Shaping a minibinder against a blue-light sensor

Our target was a protein from Sphingopyxis terrae, of the family of sensors of blue light using FAD. The site lay mainly on helices running from an arginine through a nonpolar stretch toward the end of the chain, with loop residues at its edge.

Target sequence: MPLPATASRSLLYVSTSLVPRRDADAIIAELVASSRRHNQRAQITGALMYSERHFVQIIEGPPIAIGSLLARLDIDPRHRDLCILYDADNHPRRFADWSLAYFGPDRLIAPYIEAALARGGAPEAAVLIDAIAAFAAAADGTAHDAG

The starting binder, 88 residues long: QKFKLNKDKKYKVEFDLDGEPYRTLTVNADEAKKFLKLFKELFKLLDEDDEDDFPFEDKSPDLFFSLSFKGDDEKFDIYIYELDSKSQ

Computed backbone of the complex, before any changes:
Amino acid sequence: MPLPATASRSLLYVSTSLVPRRDADAIIAELVASSRRHNQRAQITGALMYSERHFVQIIEGPPIAIGSLLARLDIDPRHRDLCILYDADNHPRRFADWSLAYFGPDRLIAPYIEAALARGGAPEAAVLIDAIAAFAAAADGTAHDAG
Amino acid sequence: QKFKLNKDKKYKVEFDLDGEPYRTLTVNADEAKKFLKLFKELFKLLDEDDEDDFPFEDKSPDLFFSLSFKGDDEKFDIYIYELDSKSQ
């Protein structure tokens, strides 16, 4: 039985990457490793995708923990122009199996990011979250896929 | 005509970027249905010209769905193929 609706806050953001492409593999591997460690301690789950131009991340967890993480993300020098596209309380987790699922560099998410940035509405954010979830599920189902 | 997905089959989702193969996913019918919905919703959100919602008979007899659009200076082509349920 899940805990009562003291439930996870769900937050989706897009940001502009400042990671140089030639250094991206190493910088993002460290980013993912440190994020997984933090998220495990803070009861945060979610997914991150990197399109070479943008980061997009959905994070889920206790509202205070999400707020603290957001504050750190806002000053992280690996990106800029953090844009919150969705922020809601009391949502069941969609990424509960991952402290952070990561997919990238991968241009497949770019059209969904562009749509969400261009229109900025709840429908666009919902489609972007659904896309992240579909890619995460497909990658998990193949387990051995490096891409 | 509506898409008819077979629960006993797998589907291959191929993404081409600027005309070149980029990524391939093998998914079950439920996952394929989610991708189909996402691709249709993406098309609506992009408000693009619709030149891609037609069958591609020359590609493969197993071709189930295709969609093309132009994003950030790049063209994406998406194809879904139905695979043999025995995973031959």

The binder met this site with a sheet and its first helix. Every structure and binding change described here was computed, not measured. A script chose the replacements, and each mutant was built from, and compared with, the best design up to that point, the working design. Replacements are always in the binder, and the residues they touch are the target's.

1. We began with Leu45→Met, in the helix, where leucine rested on the target's Ala115, Glu124 and Val127. This mutant was predicted to bind more tightly and became the working design. Methionine kept those contacts and added a backbone hydrogen bond with Arg119; perhaps its flexible side chain let the helix settle better.

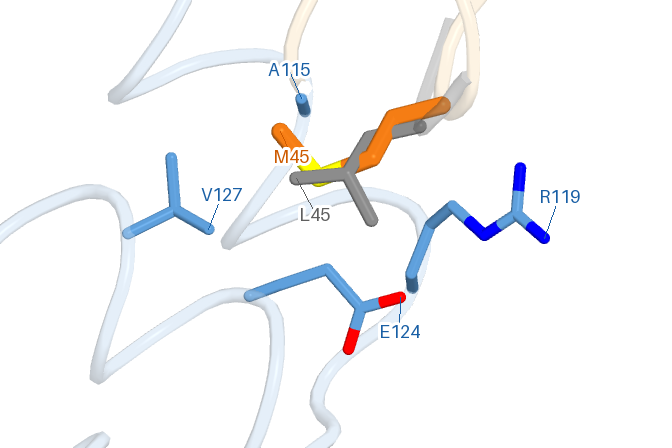
Leu45→Met beside Ala115, Arg119, Glu124 and Val127, with the old side chain gray, the new one orange and the target's residues blue. These views use one predicted model apiece and draw its polar contacts as dashes; the text goes by what most predictions agree on, which may be fewer bonds.

2. Tyr22→Glu changed a second-strand residue that lay against Arg107 and Leu108 and hydrogen-bonded to the Arg107 backbone. With glutamate, the modelled binder held the target less firmly, and tyrosine stayed. The ring's contacts were gone, and a negative charge now sat near Asp106, probably adding repulsion.

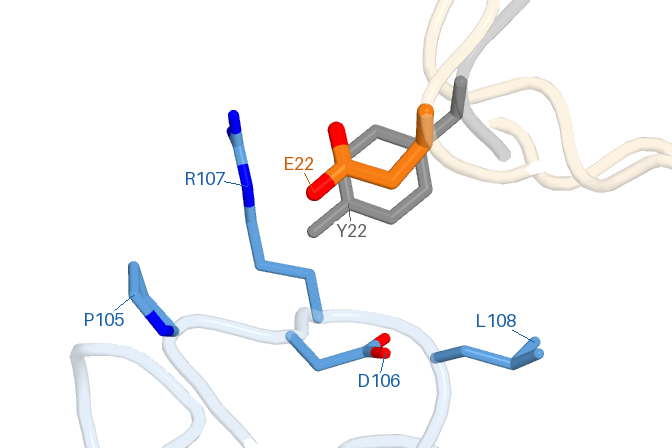
Tyr22→Glu beside Pro105, Asp106, Arg107 and Leu108.

3. Next came Tyr22→Met + Glu41→Phe + Leu42→His + Phe69→Ile. Besides Tyr22, this involved Glu41 on Val127, Leu42 on Pro111 and Tyr112, and Phe69 on Pro111. The set likely made a far looser binder and was dropped. No reliable bound arrangement emerged, so no single replacement could be blamed.

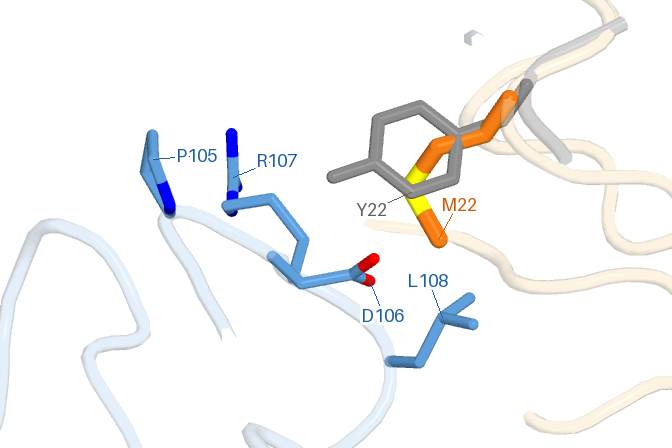
Tyr22→Met, laid onto the earlier design's pose, near Asp106, Arg107 and Leu108.

4. Phe35→Lys + Leu38→Ile + Glu74→Gln altered Phe35's contact with Ala134, Phe135 and Ala138, Leu38's with Tyr112, Asp130 and Ala131, and Glu74's salt bridge to Arg107. Edited this way, the binder was expected to bind far less strongly, and was set aside. The model could not place it with confidence; putting a charge on a nonpolar patch was one plausible cost.

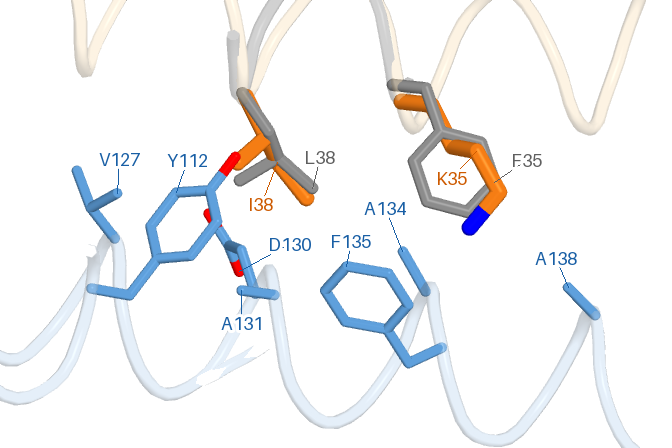
Leu38→Ile and Phe35→Lys, laid onto the earlier design's pose, near Tyr112, Ala131, Ala134 and Phe135.

5. Tyr22→Gln returned to the ring on Arg107 and Leu108. Set against the working design, its computed binding was inferior, so it was not kept. Glutamine only grazed Arg107, and the binder's Arg23 lost Leu108. Since a neutral residue also fell short, charge alone probably did not explain the glutamate result.

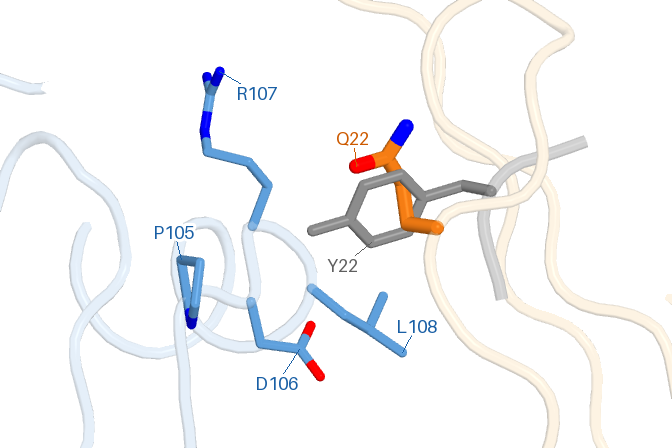
Tyr22→Gln beside Pro105, Asp106, Arg107 and Leu108.

6. Gly71→Ser added a side chain in the third strand, where glycine hardly reached Glu114. The mutant was predicted to bind more tightly and was carried forward. Serine settled against Pro111, plausibly filling a small gap, and the binder's Phe15 regained a contact with Phe135.

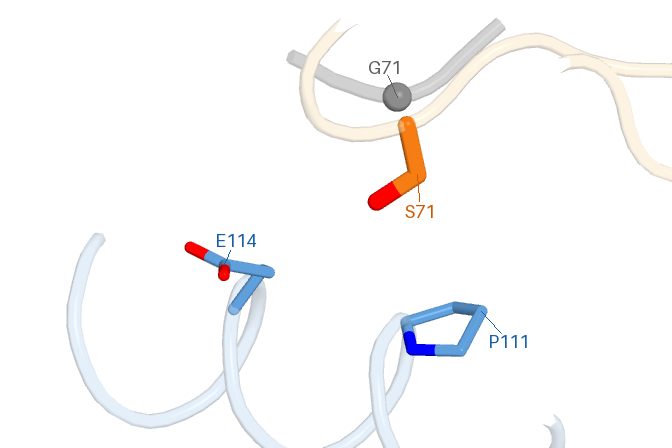
Gly71→Ser beside Pro111 and Glu114.

7. In Phe15→Leu + Leu42→Phe + Asp72→Trp, the old residues were Phe15 on Leu108 and Phe135, Leu42 on Pro111 and Tyr112, and Asp72, salt-bridged to Arg53 but close to Glu114. With these, the modelled binder held the target far less firmly, and none was kept. There was no trustworthy complex to explain why.

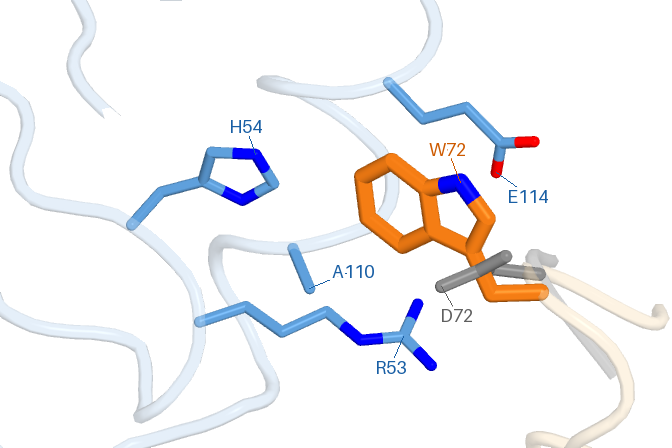
Asp72→Trp near Arg53, His54, Ala110 and Glu114.

8. Tyr22→Glu + Lys34→Asp + Phe35→Leu combined the tyrosine on Arg107 and Leu108, a lysine without steady contact, and the ring on Ala134, Phe135 and Ala138. This likely made a far looser binder and was discarded. Glu22 touched only Arg107, Leu35 missed Ala138, and the binder's Phe15 left Phe135. Glu22 had already hurt alone, and thinner packing may have compounded it.

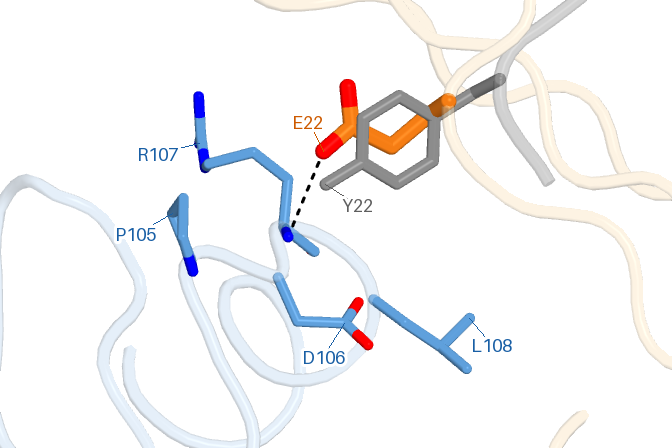
Tyr22→Glu with Pro105, Asp106, Arg107 and Leu108.

9. Then came Arg23→Tyr + Leu25→Asn + Glu41→Thr. Arg23 paired with Asp106 and touched Leu108, Leu25 now just brushed Ala138, and Glu41 lay on Val127. So edited, the binder was expected to bind far less strongly, and the working design stood. The binder shifted: Tyr23 met Phe103, Asn25 hydrogen-bonded to the Ala138 backbone, and Thr41 met Tyr112. These apparently could not repay the lost salt bridge and the departure of Leu17 and Tyr22 from Arg107.

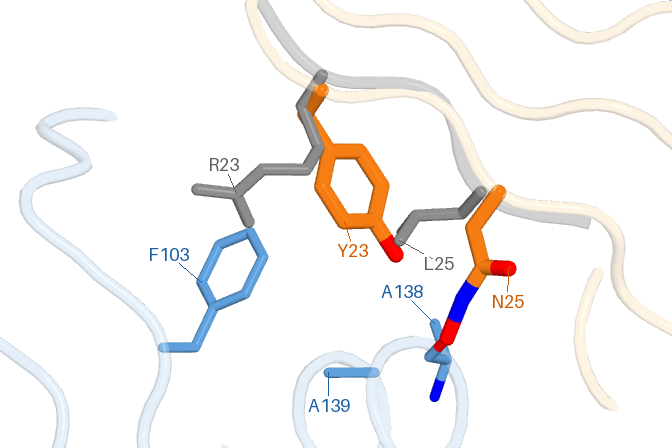
Arg23→Tyr and Leu25→Asn near Phe103, Ala138 and Ala139, with the old binder laid onto the new pose.

10. Lys10→Arg + Leu25→Phe + Glu31→Gln + Phe39→Glu changed lightly engaged positions: Lys10 and Glu31 had no steady partner, while Leu25 skimmed Ala138 and Phe39 skimmed Tyr112. Against the working design, computed binding was superior, and all four were adopted. Phe25 covered Phe135, Ala138 and Ala139, Glu39 hydrogen-bonded to Tyr112, Gln31 grazed the target and Arg10 stayed free. The binder's Val27 also reached Ala138, and Arg23 bonded to the Pro105 backbone. The new ring and the bond to Tyr112 were plausible contributors, though neither was tested alone.

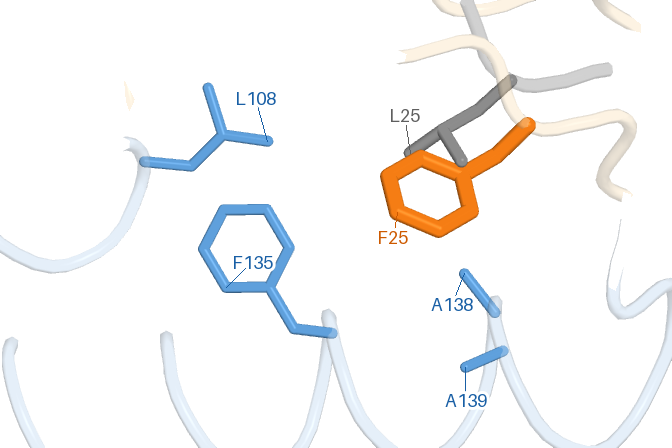
Leu25→Phe beside Leu108, Phe135, Ala138 and Ala139.

11. Phe35→Trp + Glu39→Ile + Leu46→Met involved the ring on Ala134, Phe135 and Ala138, the hydrogen bond to Tyr112, and a faint contact with Ala115. The mutant was predicted to bind less tightly and was left behind. Trp35 lost Ala138 despite its size, Ile39 could not make the hydrogen bond, and Met46 found no steady partner. The binder's Phe15 and Val27 lost contacts too, suggesting a poorer fit.

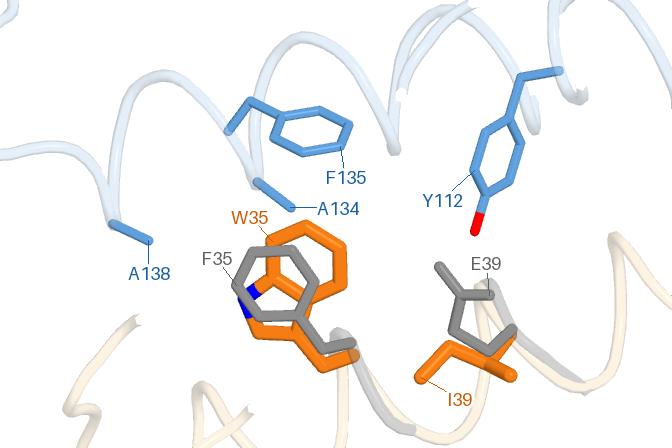
Phe35→Trp and Glu39→Ile beside Tyr112, Ala134, Phe135 and Ala138.

12. Tyr22→His + Leu42→Gln + Glu74→Arg replaced the tyrosine on Arg107 and Leu108, the leucine on Pro111 and Tyr112, and Arg107's salt-bridge partner. With these, the modelled binder held the target less firmly, so we kept the working design. His22 hydrogen-bonded to Asp106 and Gln42 to the Pro111 backbone, but Arg74 set one positive charge against another at Arg107, which may have outweighed those bonds.

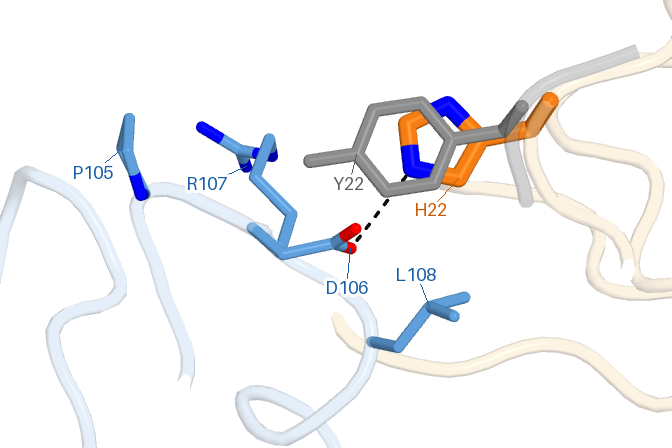
Tyr22→His beside Pro105, Asp106, Arg107 and Leu108.

13. Tyr22→Glu + Thr26→Ile + Leu38→Val + Glu39→Pro changed Tyr22 again, along with a threonine grazing Thr142, the leucine on Tyr112, Asp130 and Ala131, and the glutamate bonded to Tyr112. This likely made a far looser binder and went no further. No dependable pose was found. Beyond the cost of Glu22, proline may have disrupted the helix.

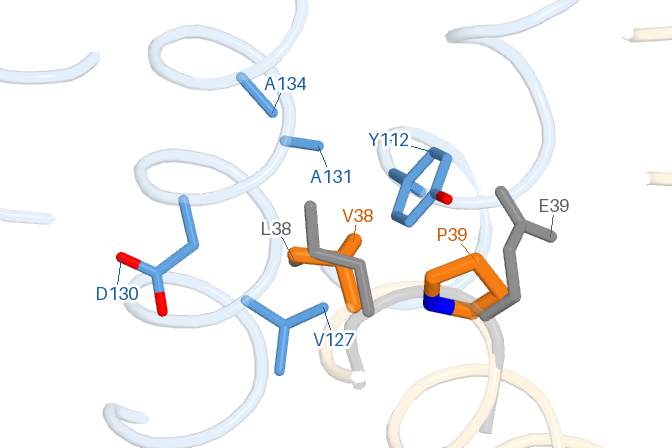
Leu38→Val and Glu39→Pro near Tyr112, Asp130 and Ala131.

14. Asp72→Asn neutralized the loop residue that paired with Arg53 near Glu114. So edited, the binder was expected to bind about as strongly, and the working design was unchanged. Asparagine touched and hydrogen-bonded to Glu114. Losing the salt bridge seemingly cancelled the benefit of that bond and of removing repulsion.

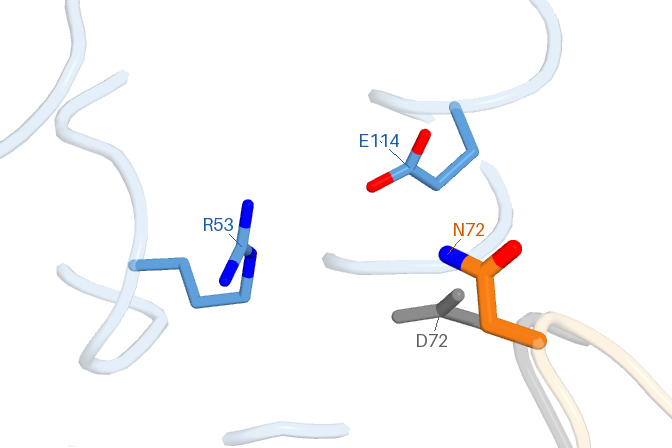
Asp72→Asn beside Arg53 and Glu114.

15. Phe15→Ser + Glu39→Arg + Phe76→Trp altered the ring on Leu108 and Phe135, the bond to Tyr112, and the fourth-strand ring on Leu108 and Pro111. Compared with the working design, computed binding was far inferior, and the mutant was dropped. Ser15 kept only Leu108, Arg39 scarcely met Tyr112, and Trp76 traded Pro111 for Arg107. The binder's Phe25 also left Phe135 and Ala139, so the nonpolar center had probably loosened.

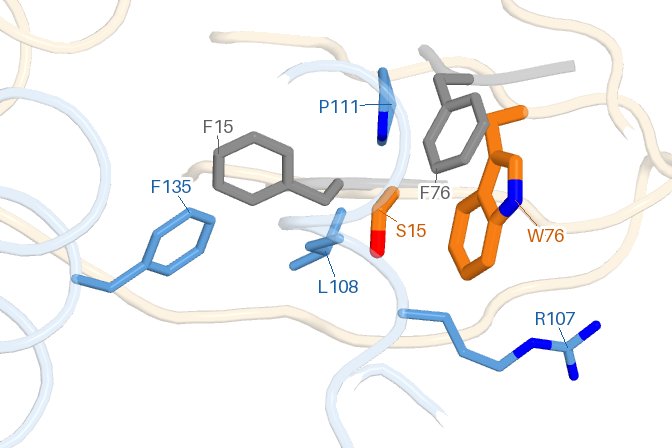
Phe76→Trp and Phe15→Ser beside Arg107, Leu108, Pro111 and Phe135.

16. Lys86→Glu reversed a charge in the binder's tail, which had no steady target contact. The mutant was predicted to bind about as tightly and was not adopted. Glutamate found no partner either, which probably explained the indifference.

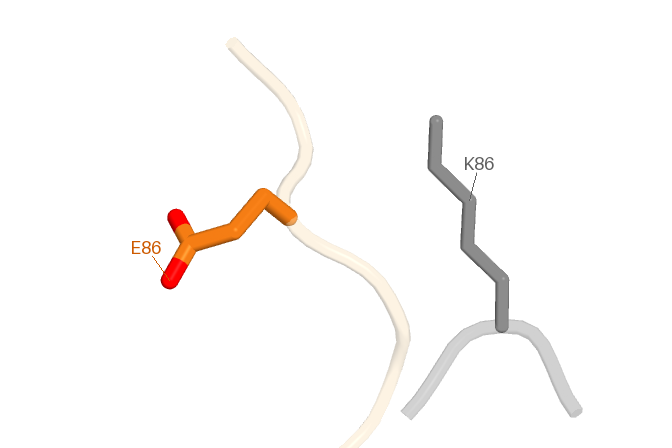
Lys86→Glu, with the old binder laid onto the new pose and no target residue close enough to draw.

17. Leu17→Ile + Lys37→Asp + Asp72→Asn involved a first-strand leucine on Arg107, an unengaged helix lysine, and the aspartate paired with Arg53. With these, the modelled binder held the target more firmly and became the working design. Ile17 touched both Arg107 and Leu108, Asp37 stayed free, and Asn72 bonded to Glu114. Because Asn72 alone had been neutral, the extra packing by Ile17 was a reasonable but unproven explanation.

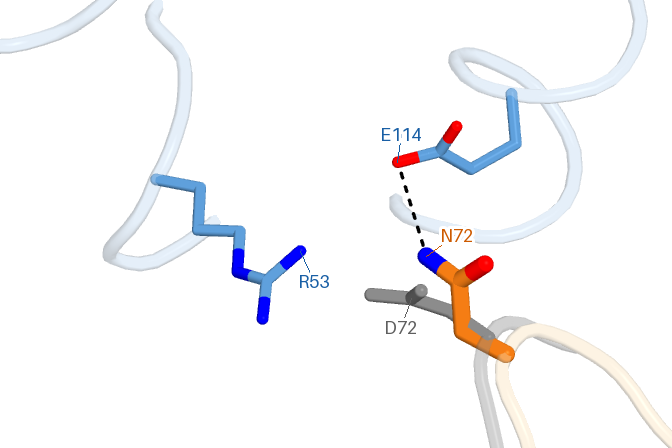
Asp72→Asn with Arg53 and Glu114.

18. Glu41→Ala shortened the helix residue lying on Val127. This likely made the binder neither tighter nor looser, and glutamate stayed. Alanine still touched Val127, suggesting that the acidic tip contributed little.

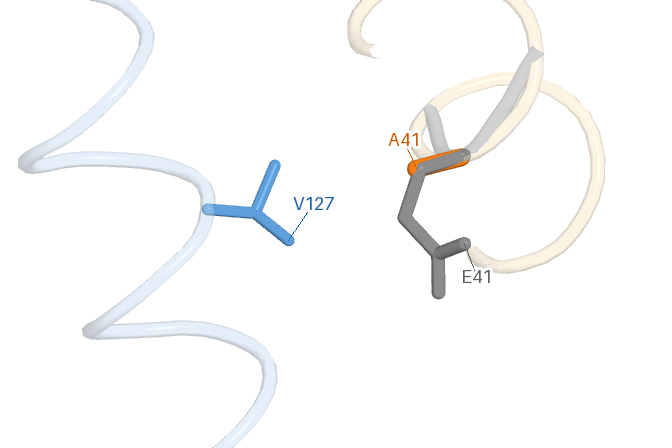
Glu41→Ala beside Val127.

The best design overall was mutant 17, predicted to bind far better than the start, with a confidently modelled interface. It carried Lys10→Arg + Leu17→Ile + Leu25→Phe + Glu31→Gln + Lys37→Asp + Phe39→Glu + Leu45→Met + Gly71→Ser + Asp72→Asn. In this model its Arg10 also formed a salt bridge with Asp145.

Final sequence: QKFKLNKDKRYKVEFDIDGEPYRTFTVNADQAKKFLDLEKELFKMLDEDDEDDFPFEDKSPDLFFSLSFKSNDEKFDIYIYELDSKSQ

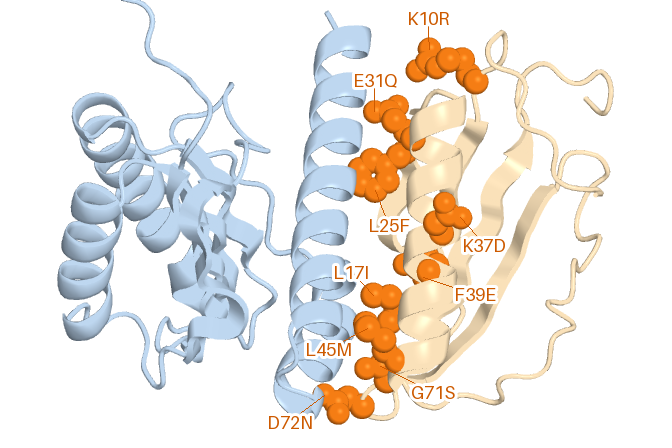
The whole final complex, target pale blue and binder pale orange, with side chains that differ from the start as orange spheres.

What, then, did this target want? The predictions favored a broad nonpolar center: the binder's Phe15, Phe25 and Phe35 around the target's Phe135, Ile17 on Leu108, Leu38 and Leu42 on Tyr112, and Phe69 and Phe76 on Pro111. Single replacements gave the clearest evidence, supporting tyrosine at 22, methionine at 45 and serine at 71. Around that center, the favored designs had matched polar partners: the binder's Arg23 for Asp106, Glu74 for Arg107 and Glu39 for Tyr112. Positions 41, 72 and 86 tolerated the replacements tried singly.

The predictions argued against glutamate or glutamine at 22. More tentatively, since these changes came in groups, they argued against resizing the rings at 15, 35 and 76, putting a positive charge beside Arg107, or placing proline in the binding helix.